Designing an antibody Fv against an AsnC/Lrp domain protein

The target is a transcription regulator AsnC/Lrp ligand binding domain-containing protein from unclassified Acidobacteriota.

Target sequence: MVEAYIFVHIRPGWAKKIVRELAELEEVATVHGCWGRPDIIAFVKVADMKKLRELVLQRFHRVEGIESTDTHIVVEL

Starting heavy chain (HC) and light chain (LC), each numbered sequentially: VH: EVQLVESGGGLVQPKGSLKLSCAASGFTFSEYNMNWVRQAPGKGLEWVARIFNNLYDYVTYYADSVKDRFTISRDDSQSMLYLQMNNLKTEDTAMYYCVRIKNGYWGQGTSVTVSS VL: DIQMTQSPASLSASVGETVTITCRASGNINNELAWFQQKQGKSPQLLVYNANNLADGVPSRFSGSGSGTQYSLKINSLQPEDFGSYYCQHSSETSVTFGGGTKLEIK

Modelled complex:
């Protein structure tokens, strides 16, 4: 199981719609809109790194209004 | 509109078997993990079983109370979820719900009564 | 597995009052918590997801809060339709866990 935080940058005025759409994705454990940067933080859980790449490229980047994402993989310390 | 419709409940004797079905519509069924949750009369909610979607090889998990007696399965081509219940006990008496935990969609439930 | 301890088990209140229901997890669940309402004879309905996100169509008098292991559902200015049972819920890979429930009754 790979866990990651995806920082999402969006078109102004689109936060509520995008949070709702991301919240529908099975791999998205939590998603919140934020004051500041990034606009949205999503916490995701996927089986492996290949699935993480697929989630970002095939699901997140296909959501209307998302301009860019930054992925931060959780490491055990 | 997401809809989940259970069927197959009824009255059954101890040690009997019953198979529950759930017809799903209004969403891409194959993309979601699916669950059965039950509620005994006057009691709280108890999770029964989960089946993952195809991307996770349909891996299954069961509550200890039903392990080795119940089998969860799915047919993605027909958007159907199933629960095969074997060696039924009186403590299995409950309303059984088909549940998509992602965003909290529940069916209306189907009633199972295990009694002599 | 994470266990969820919900309190109180029952609660009586009058229309117009504010009530708070709590849920404690046996370990950090990082806001992976939902609240459900179940009215008599009906299936549960989602109120709050991700600890503090209000589900579509849910009145703003409902709010969720908390972090880590401690979470709360607050209902401001109770209405007659708010009476029923409430459950918190957490999911892990291997299991789904519900709190024991809170029955909210009209005084």
């Amino acid at each position: 199981m790979v866990e990651a935080y995806i920082f999402v940058h969006i078109r102004p005025g689109w936060a509520k719609k995008i949070v709702r759409e991301l919240a529908e994705l099975e791999e998205v454990a939590t998603v919140h809109g934020c004051w500041g940067r990034p606009d949205i933080i999503a916490f995701v859980k996927v089986a492996d790194m290949k699935k993480l790449r697929e989630l970002v490229l095939q699901r997140f980047h296909r959501v209307e209004g998302i301009e860019s994402t930054d992925t931060h993989i959780v490491v055990e310390l | 509109e997401v809809q989940l419709v259970e069927s197959g409940g009824g009255l059954v004797q101890p040690k009997g078997s019953l198979k529950l079905s759930c017809a799903a519509s209004g969403f891409t069924f194959s993309e979601y993990n699916m669950n059965w949750v039950r509620q005994a009369p006057g009691k709280g909610l108890e999770w029964v079983a989960r089946i993952f979607n195809n991307l996770y090889d349909y891996v299954t998990y069961y509550a200890d109370s039903v392990k080795d007696r119940f089998t969860i399965s799915r047919d993605d081509s027909q958007s159907m979820l199933y629960l095969q219940m074997n060696n039924l006990k009186t403590e299995d008496t409950a309303m059984y719900y088909c549940v998509r935990i992602k965003n909290g969609y529940w069916g209306q439930g189907t009633s199972v009564t295990v009694s002599s | 597995d994470i266990q969820m301890t919900q309190s109180p088990a029952s609660l009586s209140a009058s229309v117009g009052e504010t009530v708070t229901i709590t849920c404690r997890a046996s370990g950090n669940i990082n806001n992976e918590l939902a609240w459900f309402q179940q009215k008599q004879g009906k299936s549960p309905q989602l109120l709050v997801y991700n600890a503090n996100n209000l589900a579509d169509g849910v009145p703003s008098r409902f709010s969720g809060s908390g972090s880590g292991t401690q979470y709360s559902l607050k209902i401001n200015s109770l209405q007659p339709e708010d009476f029923g049972s409430y459950y918190c819920q957490h999911s892990s890979e291997t299991s789904v866990t519900f709190g024991g429930g809170t029955k909210l009754e009209i005084k």

All structures and outcomes here are computed rather than measured, with each effect judged by comparing predicted interfaces.

Problem 1. The starting design is the baseline until a round betters it. What does the mutation LC E32Y, in CDR-L1, do?

Solution. The modelled interface deteriorates. LC E32 forms a salt bridge with target K45 and rests against target A29. Tyrosine is bulkier and lacks the negative charge, a likely cause, although the variant cannot be placed reliably enough to read its contacts.

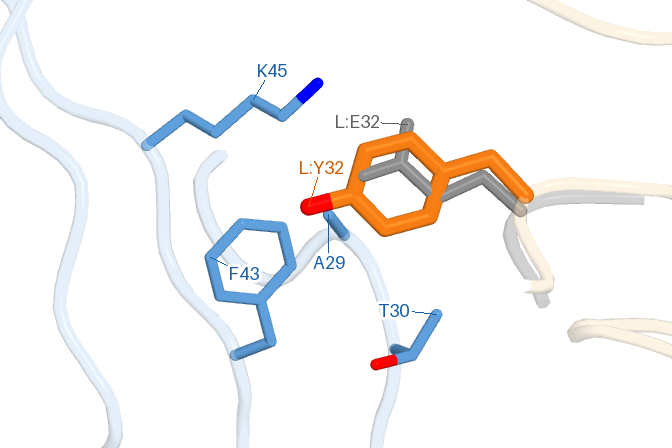
LC E32Y overlaid on the baseline pose, with the old side chain gray, the new one orange, and target A29, T30, F43 and K45 blue. Only one of the repeated predictions is pictured each time, with dashes for its possible hydrogen bonds; the description keeps to bonds found in a majority of the models.

Problem 2. How does LC N30T in CDR-L1 fare together with LC D56W in CDR-L2?

Solution. With this pair the modelled interface deteriorates. In the baseline, LC N30 hydrogen bonds to target Y5 and LC D56 pairs with the charge of target R20. Tryptophan cannot keep that salt bridge, but the variant's position is uncertain and either mutation could be responsible.

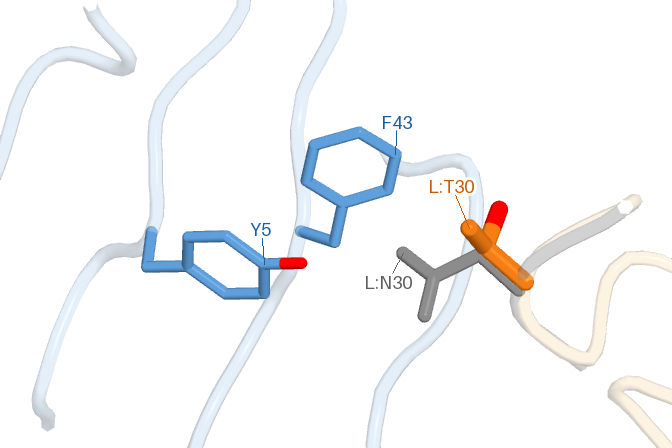
LC N30T overlaid on the baseline pose beside target Y5 and F43.

Problem 3. What follows from HC R100E in CDR-H3?

Solution. The modelled interface deteriorates sharply. HC R100 makes a salt bridge with target E24, and the variant has no dependable pose. Reversing the charge puts an acid near target E24 and E26, which probably repel it.

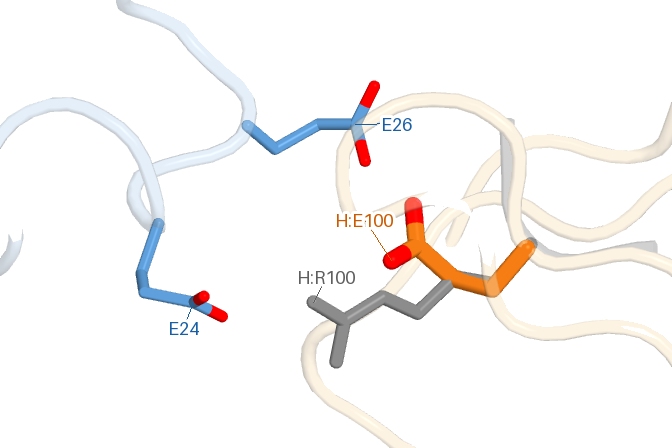
HC R100E on the baseline pose, near target E24 and E26.

Problem 4. This round combines LC N52D in CDR-L2 with LC E93G in CDR-L3. What happens?

Solution. The modelled interface deteriorates. LC N52 hydrogen bonds to target H32, while LC E93 lies against target M1. One mutation adds a charge and the other removes a side chain, but their effects cannot be separated, and the new contacts are unresolved.

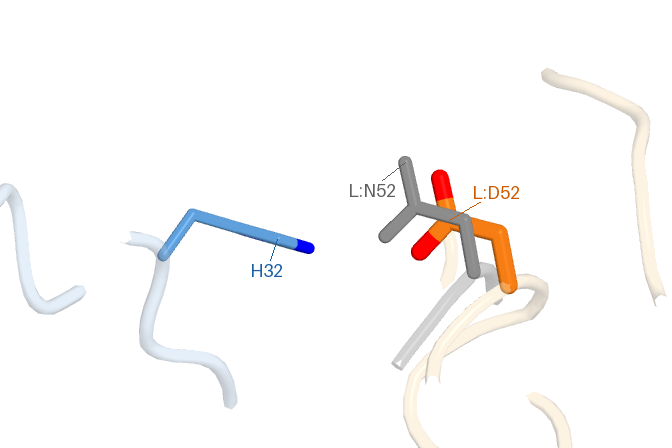
LC N52D with target H32.

Problem 5. What comes of HC Y32K in CDR-H1 plus LC N53R in CDR-L2?

Solution. The modelled interface holds about level, so the baseline stays. Lysine keeps the tyrosine's hydrogen bond to the backbone of target E24. Arginine gives up the asparagine's bond to the backbone of target V31 and only grazes target H32.

Elsewhere, HC N54 gains a hydrogen bond to target R59 and HC Y56 meets target E27, while HC K102 loses its bond to target A23 and LC E93 leaves target M1. These gains and losses may cancel.

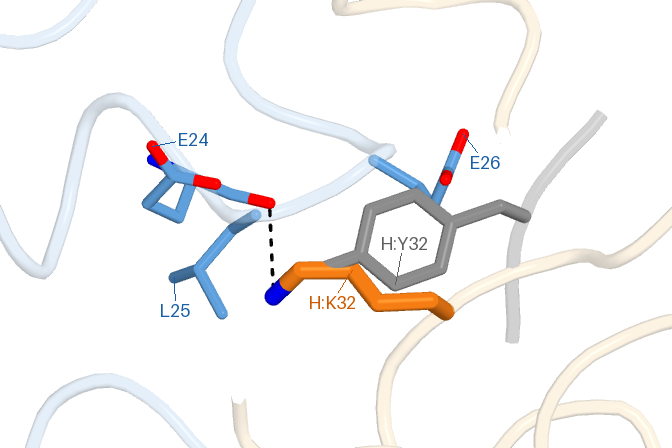
HC Y32K with target E24, L25 and E26.

Problem 6. How does the design respond to LC E32A?

Solution. A large deterioration of the modelled interface follows. Alanine cannot pair with target K45 and offers little to target A29, and no clear pose emerges. Since both a small and a large replacement do harm, the missing charge is the likelier explanation.

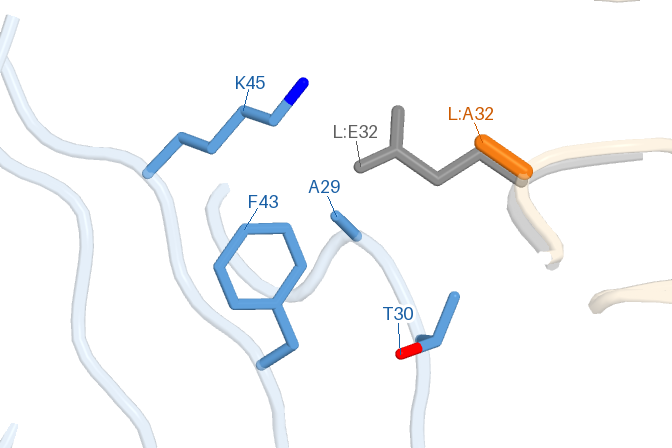
LC E32A on the baseline pose, among target A29, T30, F43 and K45.

Problem 7. What is the effect of HC K102N in CDR-H3?

Solution. The modelled interface deteriorates greatly. HC K102 lies along target E24, L25 and E26 and hydrogen bonds to the backbone of target A23, L25 and V28. Lysine's positive tip suits the carbonyls exposed where a helix ends. Asparagine is presumably too short and lacks the charge, and the variant's placement is unreliable.

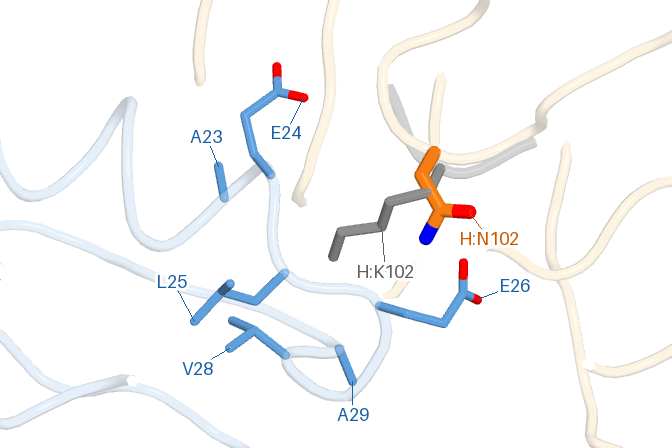
HC K102N on the baseline pose, with target A23 to E26, V28 and A29.

Problem 8. Suppose HC Y56I in CDR-H2 accompanies HC K102V. What results?

Solution. The modelled interface deteriorates severely. The aromatic ring that rests on target A47 is gone, as is the amine that bonds to the target backbone. With no trustworthy pose and both changed at once, the damage cannot be apportioned.

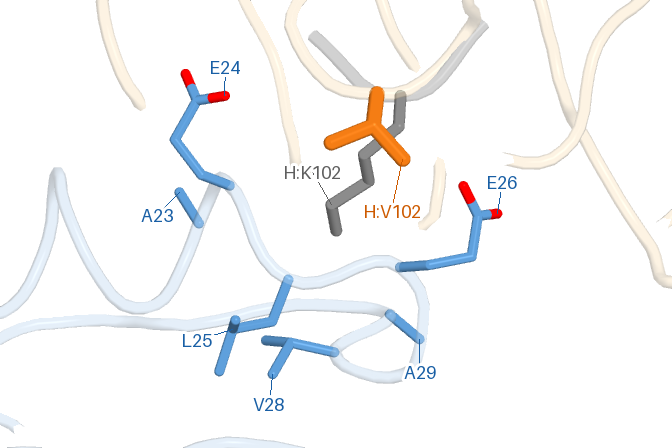
HC K102V on the baseline pose, with target A23 to E26, V28 and A29.

Problem 9. Where does LC E32I lead?

Solution. It makes the modelled interface deteriorate steeply. Isoleucine could in principle cover target A29, but it has no charge for target K45, and the pose becomes uncertain. Tyrosine, alanine and isoleucine together point to a need for the salt bridge.

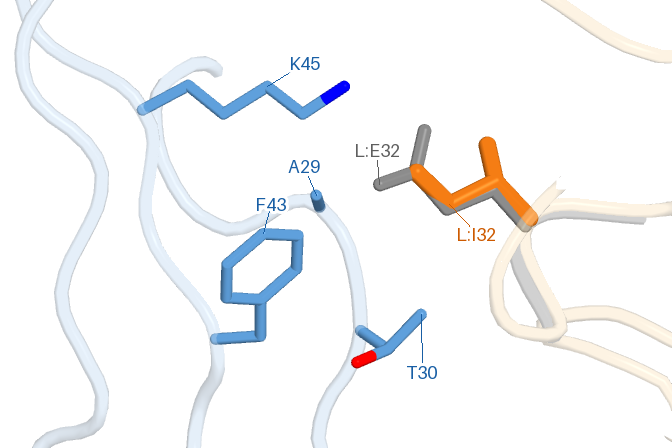
LC E32I on the baseline pose, near target A29, T30, F43 and K45.

Problem 10. What does HC Y56D do by itself?

Solution. The modelled interface deteriorates by a wide margin. Aspartate removes the ring that covers target A47 and brings a negative charge near target E27. Both are plausible causes, though there is no reliable pose to confirm them.

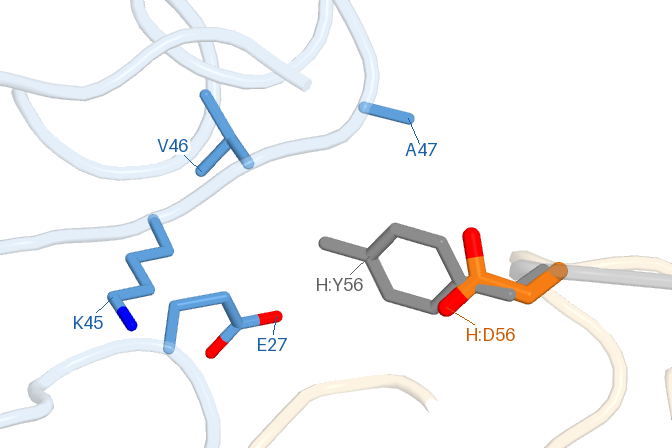
HC Y56D on the baseline pose, beside target E27, K45, V46 and A47.

Problem 11. How does HC K102L turn out?

Solution. Here the modelled interface deteriorates sharply. Leucine supplies hydrocarbon for packing, but its side chain cannot hydrogen bond to the target backbone, and the prediction settles on no firm arrangement. Lysine's reach and charged tip both appear to matter.

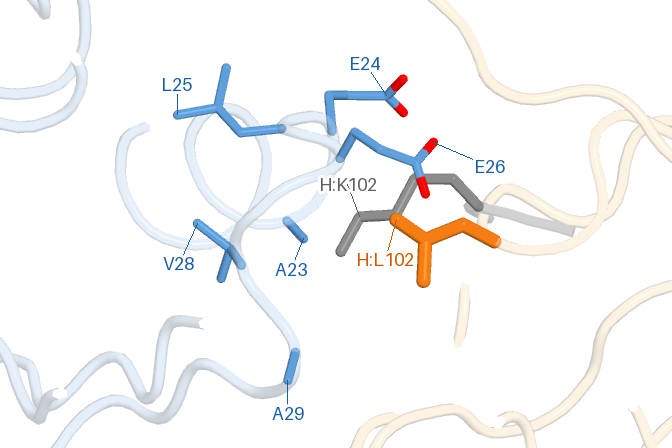
HC K102L on the baseline pose, with target A23 to E26, V28 and A29.

Problem 12. What happens with HC Y32V?

Solution. The modelled interface improves greatly, and this variant becomes the baseline. Valine gives up the hydrogen bond to the backbone of target E24 and only brushes target E24 and E26, so its own contacts do not explain the gain.

Elsewhere, HC N54 bonds to target R59 and HC Y56 settles against target E27 and K51, while the HC K102 bond to target A23 and the LC E93 contact with target M1 disappear. A smaller residue may let the heavy chain seat better, although most of these shifts also occur in round 5 without benefit.

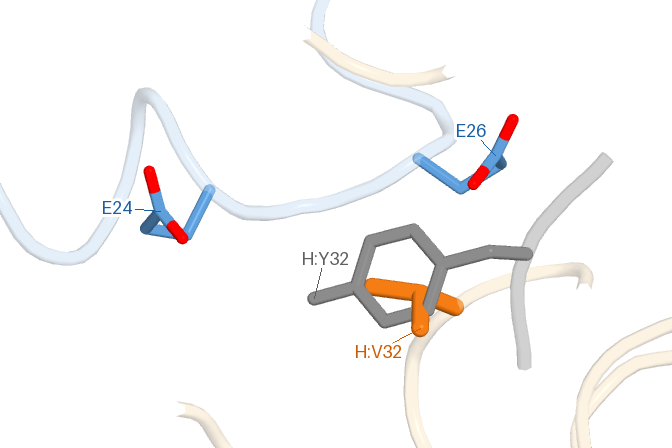
HC Y32V with target E24 and E26.

Problem 13. How do HC S30G and HC N33S, both in CDR-H1, affect this baseline?

Solution. Together they make the modelled interface deteriorate greatly. Glycine loses the serine's faint touch on target R59. HC S33 keeps the backbone hydrogen bond to target E26 but trades the asparagine's packing for another hydrogen bond. Bonds from HC N54 to target R59 and HC N103 to target E24 vanish, perhaps because the loops shift.

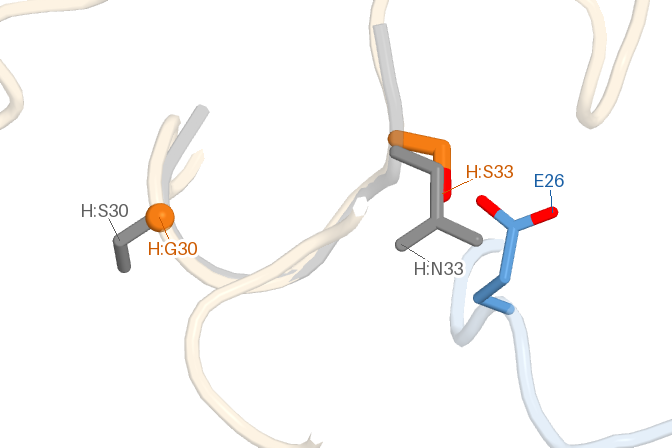
HC N33S and HC S30G with target E26.

Problem 14. What about HC S30Y combined with the reversion HC V32Y?

Solution. The modelled interface deteriorates heavily. HC Y30 only skims target R59 and R62, adding little over serine. HC Y32 presses against target E24 and regains the bond to its backbone. The result fits the preference for valine in round 12, though HC Y30 may contribute.

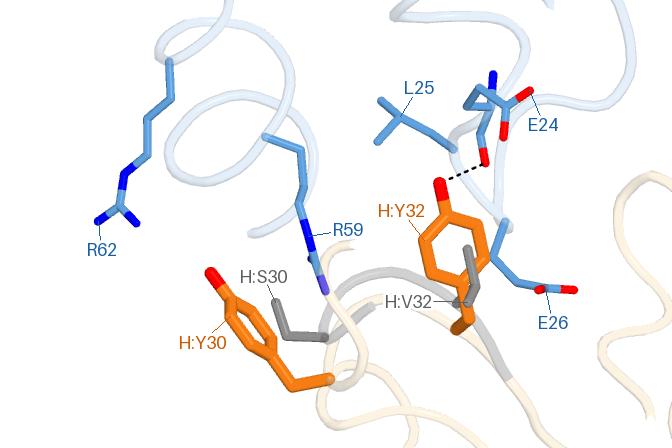
HC V32Y and HC S30Y with target E24, L25, E26, R59 and R62.

Problem 15. What does HC E31Y in CDR-H1 bring?

Solution. The modelled interface improves, and the mutation joins HC Y32V in the baseline. Glutamate, salt-bridged to target R59 at the start, by now only leans on target L25 and R59. Tyrosine keeps that packing, extends it to target E21 and E24, and hydrogen bonds to target E21, while its backbone bonds to that of target E26. A broad ring with a polar tip seems to suit this acidic helix end.

HC T28 also gains a bond to target E24, and HC L55 meets target Q58. Meanwhile HC R100 and HC N103 let go of target E24.

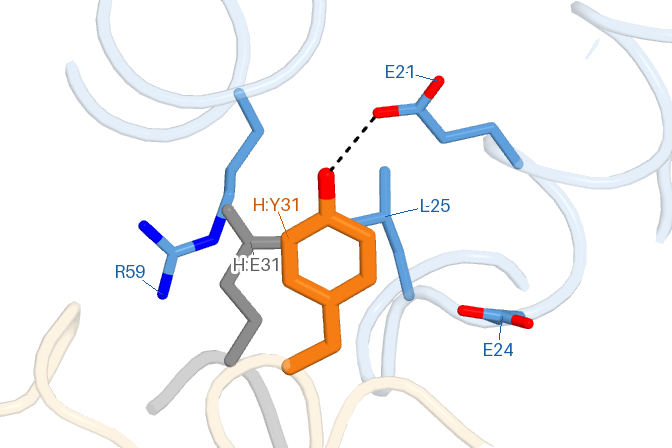
HC E31Y with target E21, E24, L25 and R59.

Problem 16. This round pairs HC N33S with HC Y56M. How does it fare?

Solution. The deterioration of the modelled interface is large. Serine again swaps packing on target E26 for a hydrogen bond. Methionine still touches target A47 but loses the tyrosine's bond to that backbone and its packing against target E27 and K51. HC L55 leaves target Q58, and a new salt bridge from HC D57 to target K51 does not compensate. Neither mutation can be blamed alone.

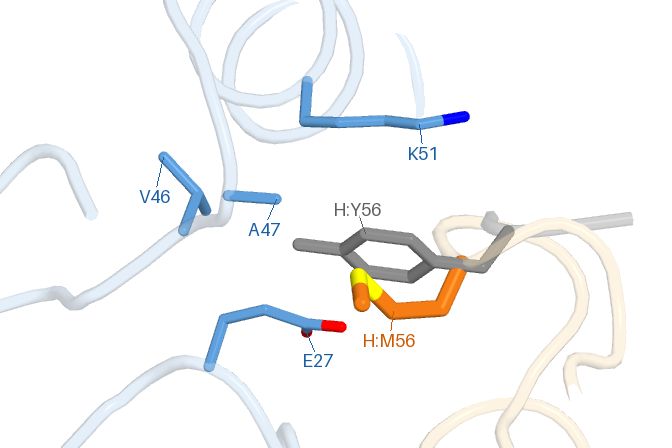
HC Y56M with target E27, V46, A47 and K51.

Problem 17. What results from HC D57Q in CDR-H2 with HC R100L?

Solution. The modelled interface improves, and both mutations enter the baseline. Aspartate hardly reaches target K51, whereas the longer glutamine hydrogen bonds to it. HC R100 has no stable target contact by now, and leucine lightly touches target E26. Unlike in round 3, no salt bridge is sacrificed and no acid is added, which may explain the difference. Either mutation could supply the gain.

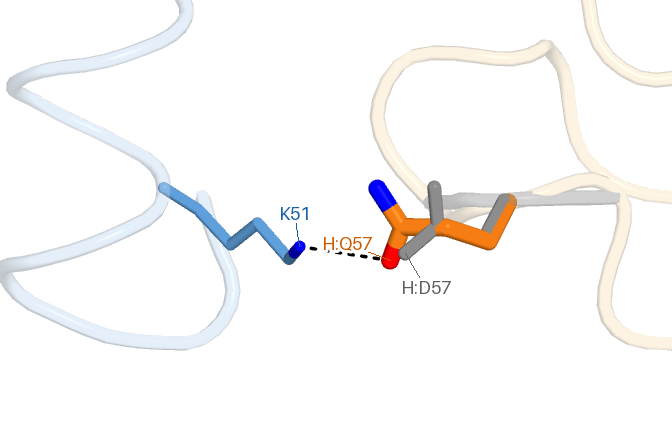
HC D57Q with target K51.

Problem 18. What do HC Y31K and HC Q57F do together?

Solution. The modelled interface deteriorates sharply, and the baseline stands. Lysine replaces the ring spread over target E21, E24, L25 and R59, and phenylalanine cannot make the glutamine's hydrogen bond to target K51. Either loss may matter, but the variant's pose is too uncertain to tell.

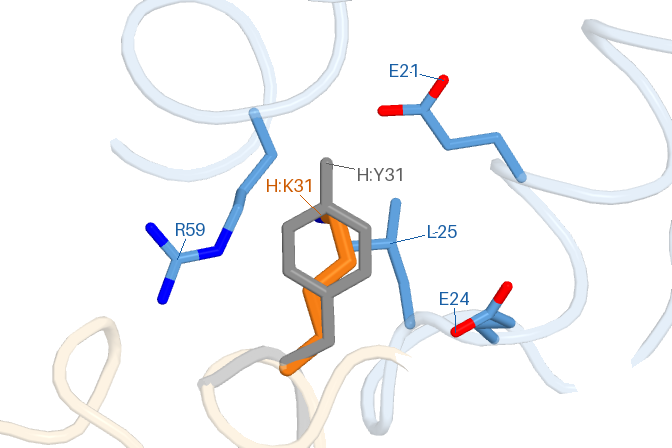
HC Y31K on the baseline pose, beside target E21, E24, L25 and R59.

The best design comes from round 17 and carries HC E31Y, Y32V, D57Q and R100L. Its interface is confidently predicted and greatly improved over the start.

Final sequences: VH: EVQLVESGGGLVQPKGSLKLSCAASGFTFSYVNMNWVRQAPGKGLEWVARIFNNLYQYVTYYADSVKDRFTISRDDSQSMLYLQMNNLKTEDTAMYYCVLIKNGYWGQGTSVTVSS VL: DIQMTQSPASLSASVGETVTITCRASGNINNELAWFQQKQGKSPQLLVYNANNLADGVPSRFSGSGSGTQYSLKINSLQPEDFGSYYCQHSSETSVTFGGGTKLEIK

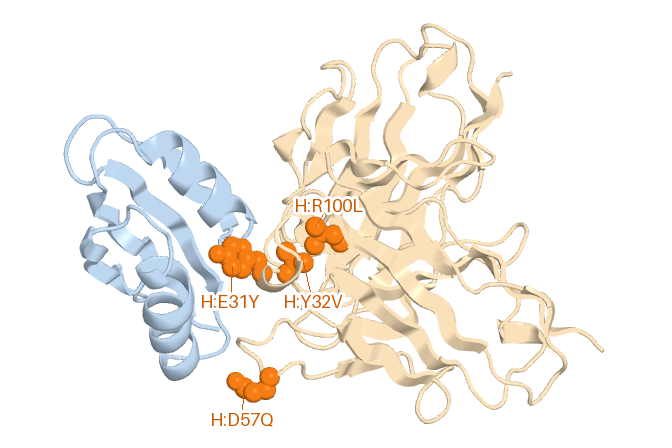
The whole final complex, with the target pale blue, the binder pale orange and side chains that differ from the start as orange spheres.

The predictions favor a binder whose heavy chain covers the acidic target stretch from E21 to E27 and reaches the helix bearing target K51, Q58 and R59. They favor lysine at HC 102 to bond with the target backbone, glutamate at LC 32 to pair with target K45, and tyrosines at HC 31 and HC 56 to combine broad packing with hydrogen bonds. Small valine is preferred at HC 32. In support, HC T28 and N33 hold target E24 and E26, HC N53 and N54 bond to target R59, and HC L55 lies against that residue's helix. Glutamine at HC 57 and leucine at HC 100 are favored as a pair.

The predictions argue against shorter, neutral residues at HC 102, uncharged ones at LC 32, acids at HC 56 or HC 100, and a return to tyrosine at HC 32. Serine at HC 33 is also suspect, though it is never tried alone.